The target is a transcriptional regulator protein, possibly a single domain of it: MSVSTVVNLRSIEAPLRAVDISKLDFTNCPVRDLISQIGGKWSILLLEALAQRPYRFGELRRMVPDISQRMLTQTLRDLQRDGYVGREVFPTKPPSVEYRMTDLGRSLYVPLAPLLNWAEANHEAVRAARVRFDQSQD

The starting binder is a nanobody, numbered sequentially along its chain: QVQLVETGGGLVQAGGSLRLSCATSGFDSGFYNEGWYRQAPGKERELVASIGFFGGTKYADSVKGRFTISRDNAKNTISLEMNSLKPDDTAVYYCNIRRIFDSGKENWGQGTQVTVSS

Every structure and every effect on binding here is computed, not measured.

Q: The first candidate makes the substitution D28N in the starting binder, which serves as the reference until a candidate outperforms it. D28, in CDR1, has no steady contact with the target. Is D28N predicted to be affinity-enhancing, affinity-reducing or affinity-neutral?

A: Affinity-reducing, by prediction, and no reliable bound arrangement emerges. The substitution removes a negative charge, but the contacts do not explain the loss.

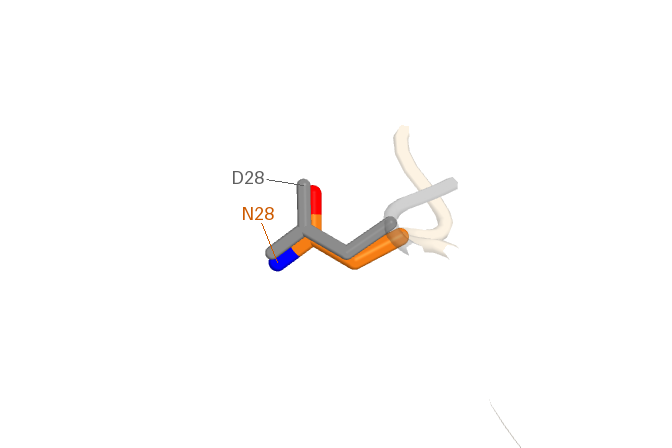
D28N has no target residue near enough to draw; close-ups show old side chains in gray, new ones in orange and target residues in blue. Each close-up shows one of several predicted models, with close polar atoms joined by dashes; some don't hold up in repeat predictions, and the text doesn't count them.

Q: F101, in CDR3, rests against the target's L45 and P65. Does F101V do anything to predicted binding?

A: Yes, it weakens it, leaving the binder's placement uncertain. Valine is probably too short to cover the nonpolar surface that the ring reaches.

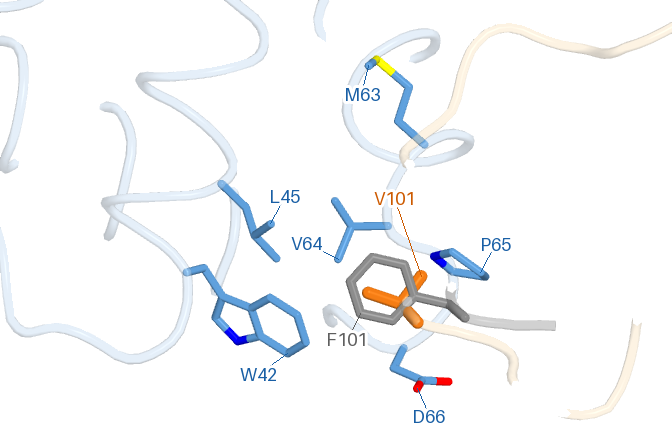
F101V beside target residues including L45, V64 and P65.

Q: F31, in CDR1, lies on the target's L45, A49, M63 and V64. F54, in CDR2, touches the target's I44, L45, E48, L116 and E120, and its backbone hydrogen-bonds to N117 and E120. After F31W/F54V, is the binder expected to bind more or less avidly?

A: Less avidly, it seems, with no dependable model of the complex. One ring grows while the other is removed, and either change could spoil the fit.

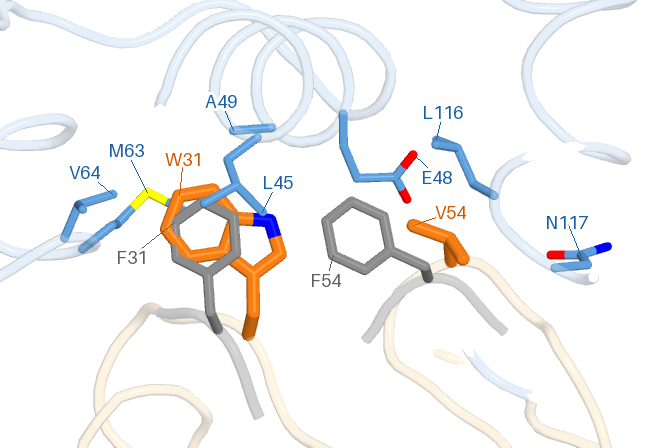
F31W/F54V with target residues including L45, A49, M63 and L116.

Q: The next candidate pairs F31, on its nonpolar patch, with CDR2's G56, whose backbone hydrogen-bonds to the target's E120. Would F31I/G56I hurt the binder's predicted grip?

A: Yes, it is expected to weaken it, and the binder finds no convincing position. Isoleucine may cover less surface at 31 or crowd the target at 56; the two effects cannot be separated.

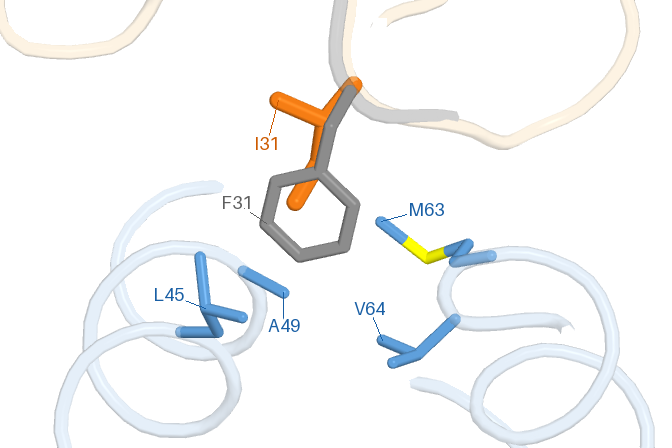
F31I, overlaid on the reference's pose, with target L45, A49, M63 and V64.

Q: F54 sits between the target helices bearing L45 and L116. Does the F54Y variant still hold on as well in the prediction?

A: No, it holds on less well, and its modelled placement is unreliable. Tyrosine adds only a hydroxyl, which suggests that the site lacks room or a polar partner for it.

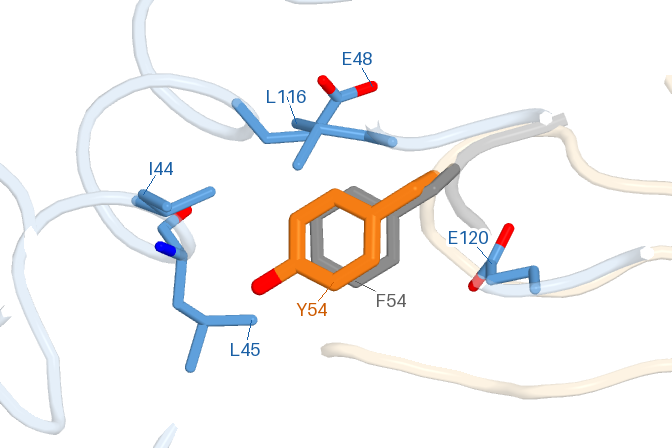
F54Y among target I44, L45, E48, L116 and E120.

Q: G55, in CDR2, hydrogen-bonds to the target's E120 through its backbone. Is G55N predicted to bind worse than the reference?

A: No, about the same, so the reference stays. N55 keeps the bond to E120, although the binder's F54 loses its backbone bond to the target's N117. A backbone contact needs no particular side chain, which may explain the tolerance.

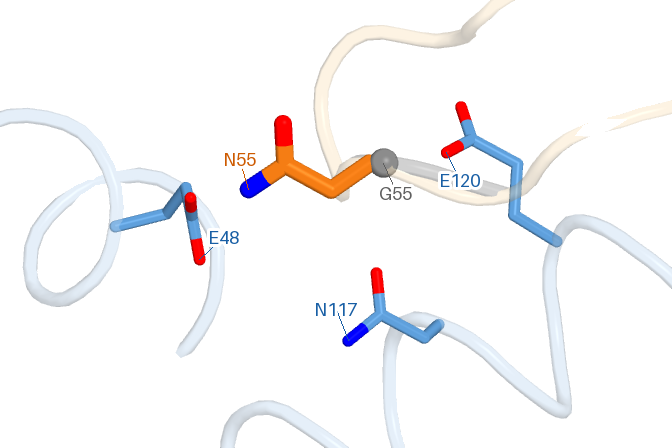
G55N near target E48, N117 and E120.

Q: The binder's F54 ring lies against the target's I44, L45 and L116, among others. Is F54L predicted to enhance affinity, reduce it or leave it alone?

A: It is predicted to reduce it, and no trustworthy complex results. Leucine is also hydrophobic, so the size and flatness of the ring probably matter too.

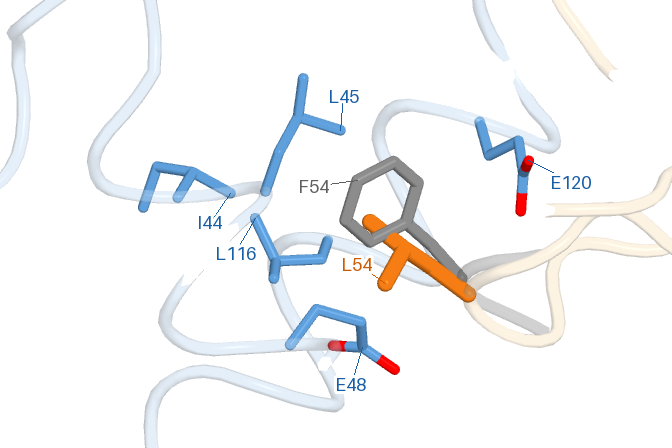
F54L, overlaid on the reference's pose, with target I44, L45, E48, L116 and E120.

Q: F54 also uses its backbone to bond with the target's N117 and E120. Does F54P affect computed binding at all?

A: Yes, it weakens it, and where the binder sits becomes unclear. Proline removes both the aromatic ring and the backbone NH, and it constrains the loop; any of these could contribute.

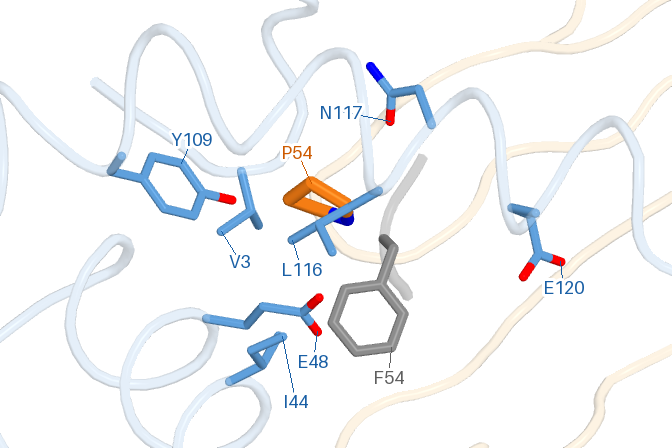
F54P with target residues including E48, L116, N117 and E120.

Q: S29, in CDR1, hydrogen-bonds to the target's R53 and touches its Y55 and M63. After S29T, is predicted binding more or less avid?

A: Apparently neither, and the reference is unchanged. T29 still touches Y55 and M63 but drops the bond to R53, while the binder's F54 loses contact with the target's I44. Neither lost contact seems essential.

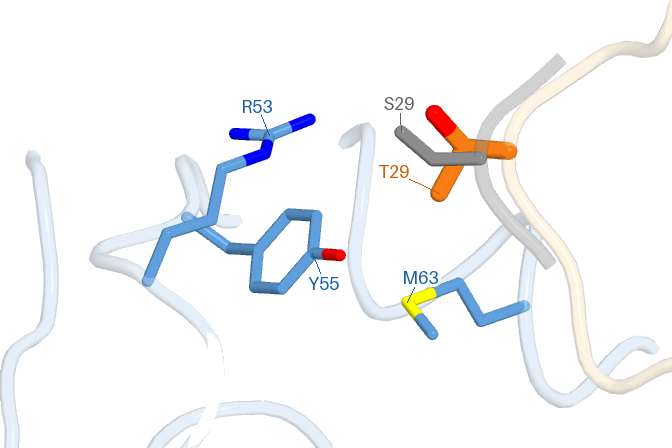
S29T beside target R53, Y55 and M63.

Q: T57, in CDR2, only grazes the target's A121. Would T57D loosen the modelled grip?

A: Yes, predicted binding weakens, with no settled placement. So faint a contact explains little, though the target's nearby E120 and E124 might repel the added negative charge.

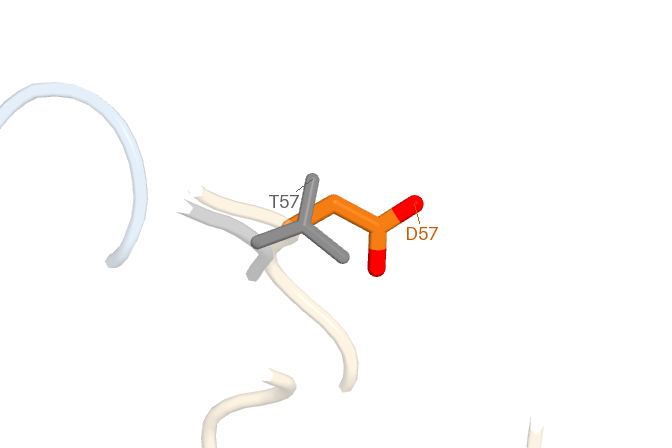
T57D, with no target residue near enough to draw.

Q: G30, in CDR1, just brushes the target's M63, and the binder's G56 has its backbone bond to the target's E120. Is G30A/G56I expected to hold on as well as the reference?

A: No, less well, and the modelled complex is unreliable. Both candidates containing G56I fare worse, which casts suspicion on it, but it is never tested alone.

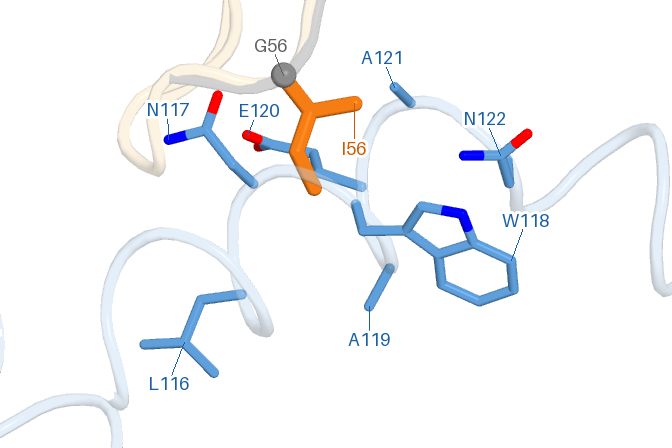
G56I, overlaid on the reference's pose, with target residues including N117, E120 and A121.

Q: The binder's G56 meets the target's E120 with backbone alone. Is G56S a worse binder than the reference, by prediction?

A: No, it is predicted to bind better and becomes the reference. S56 keeps the backbone bond, adds a side-chain hydrogen bond to E120, and nestles against E120 and A121. The binder's G55 gains a backbone bond to the target's N117, while F54 and F101 lose touch with the target's I44 and L45, respectively. Serine probably suits this spot because it offers the carboxylate a hydroxyl with little bulk.

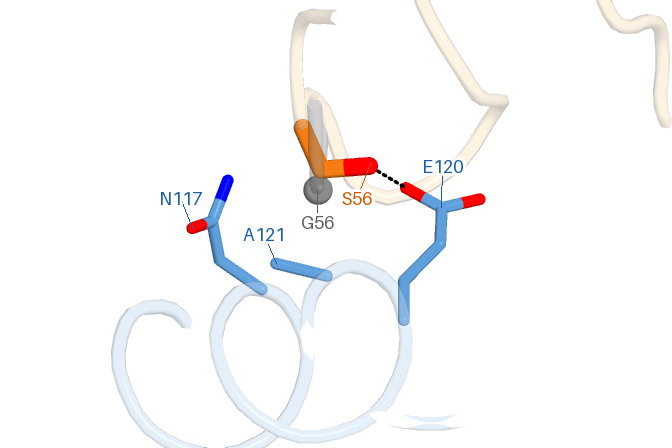
G56S with target N117, E120 and A121.

Q: In CDR1, G30 makes only glancing contact with the target's M63, and E34 has no steady partner on the target. How would you categorise the predicted effect of G30I/E34S on affinity: enhancing, reducing or neutral?

A: Strongly enhancing, by prediction, and this candidate becomes the reference, carrying G56S with it. I30 settles against the target's A49, while S34 still has no steady contact. The binder's S29 gains a hydrogen bond to the backbone of the target's M63, F54 regains the target's I44, and F101 reaches its W42. Isoleucine may fill space that glycine left empty, and losing E34's charge may help near an acidic surface. Neither substitution can be credited alone.

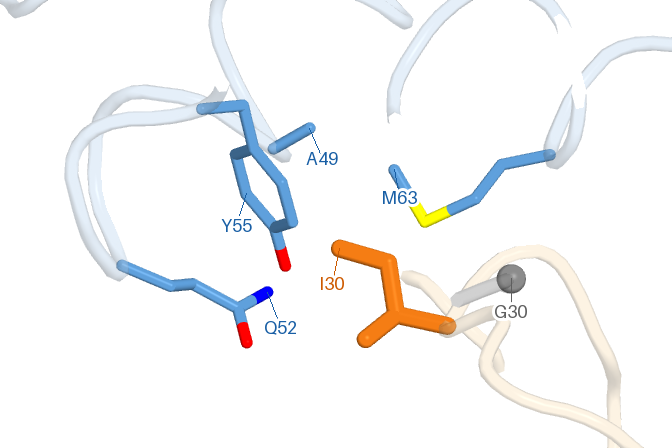
G30I with target A49, Q52, Y55 and M63.

Q: In the reference, CDR2's F53 leans on the target's L45 and E48, and its backbone bonds to E120. Does F53V do anything to predicted binding?

A: Yes, it strengthens it, and the substitution joins the reference. V53 keeps only the backbone bond, and the binder's F54 again loses the target's I44. However, the binder's I30 now reaches the target's E48 and Q52, and F31 also meets E48. The smaller side chain plausibly lets CDR1 settle more closely on that helix.

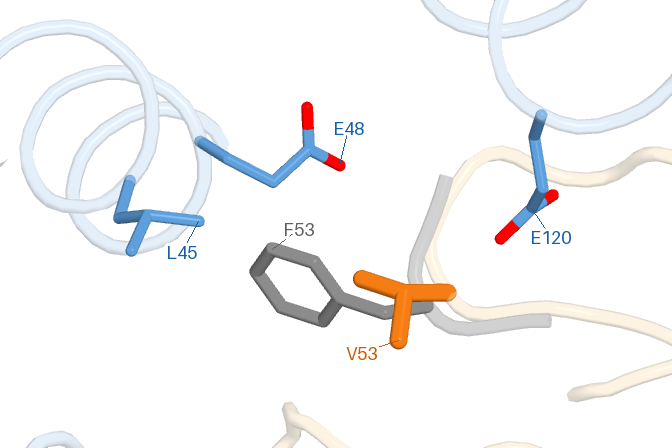
F53V near target L45, E48 and E120.

Q: The binder's F54 now contacts the target's E48, L116 and E120, with backbone bonds to N117 and E120. After F54I, is the binder expected to bind more or less avidly?

A: Far less avidly, it seems, so F54 stays. I54 touches all of those residues and keeps the bond to E120, but positions 54 and 55 both lose their backbone bonds to N117. As the other replacements here also suggest, phenylalanine's exact shape may be what seats this loop.

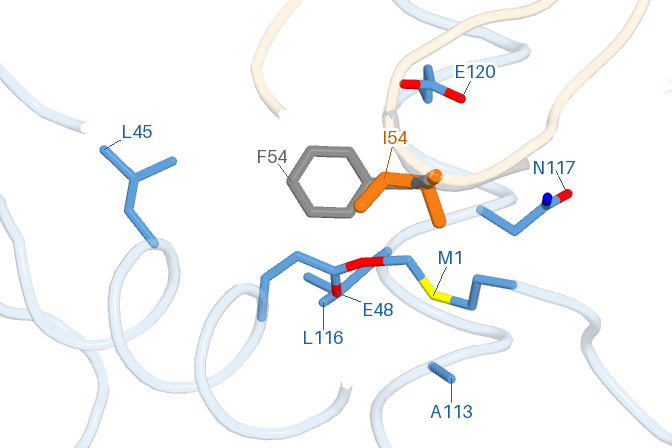
F54I with target residues including E48, L116, N117 and E120.

Q: The binder's F31 now covers the target's L45, E48, A49, M63 and V64, while D102, in CDR3, skims the target's P65. Would F31Y/D102Y hurt the predicted grip?

A: Yes, it is expected to weaken it greatly, and the reference stands. Y31 hydrogen-bonds to the backbone of L45 and keeps the nonpolar contacts but loses E48; Y102 still only skims P65. The binder's framework residue N73 loses its hydrogen bond to the target's Q52, and F101 loses the target's D66. A hydroxyl in the nonpolar patch may shift the binder, though D102Y could also be responsible.

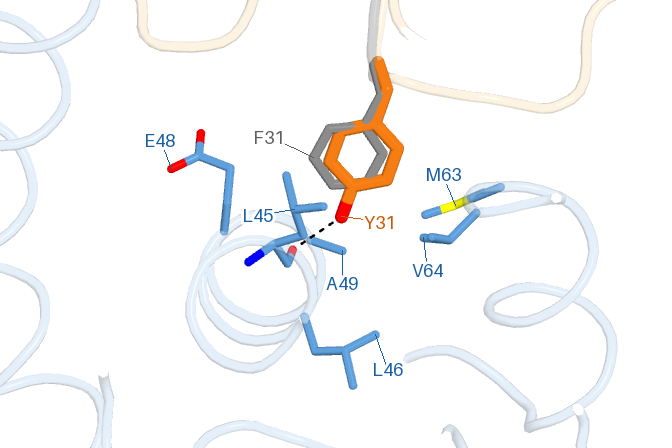
F31Y with target residues including L45, A49, M63 and V64.

The best design carries G30I/E34S/F53V/G56S. It is predicted to bind far better than the starting nanobody, with a confidently modelled interface: QVQLVETGGGLVQAGGSLRLSCATSGFDSIFYNSGWYRQAPGKERELVASIGVFGSTKYADSVKGRFTISRDNAKNTISLEMNSLKPDDTAVYYCNIRRIFDSGKENWGQGTQVTVSS

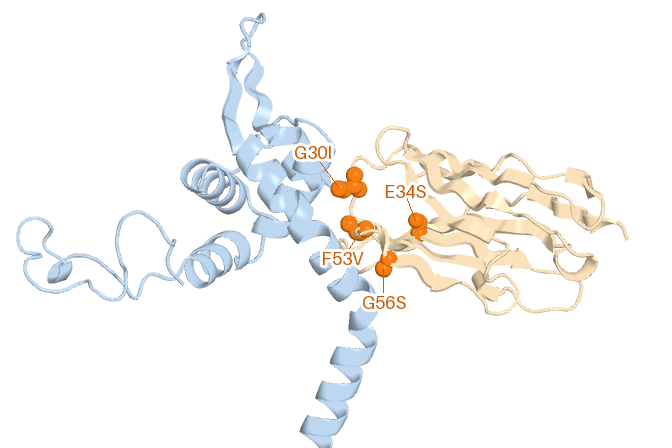
The final complex, with the target pale blue, the binder pale orange and the changed side chains as orange spheres.

Against this target, the predictions favor nonpolar side chains on the patch around L45, A49, M63, V64 and P65. The binder supplies phenylalanine at 31, isoleucine at 30 (introduced together with serine at 34) and phenylalanine at 101, which lies on the target's V64–D66 loop.

At the target helix bearing L116, N117 and E120, they favor a CDR2 backbone free to hydrogen-bond, with a compact valine at 53, phenylalanine at 54 and a small hydroxyl-bearing serine at 56. The final model also has salt bridges from binder D28 to target R62 and from binder K58 to target E124, plus hydrogen bonds from binder S29 to the target's M63 backbone and from binder N73 to target Q52. Binder positions 29 and 55 tolerate threonine and asparagine, respectively, without predicted gain.

The predictions argue against replacing the binder's F54, shrinking F101, neutralising D28 or putting aspartate at 57. Replacing F31 or placing isoleucine at 56 also looks risky, although that evidence comes only from paired substitutions.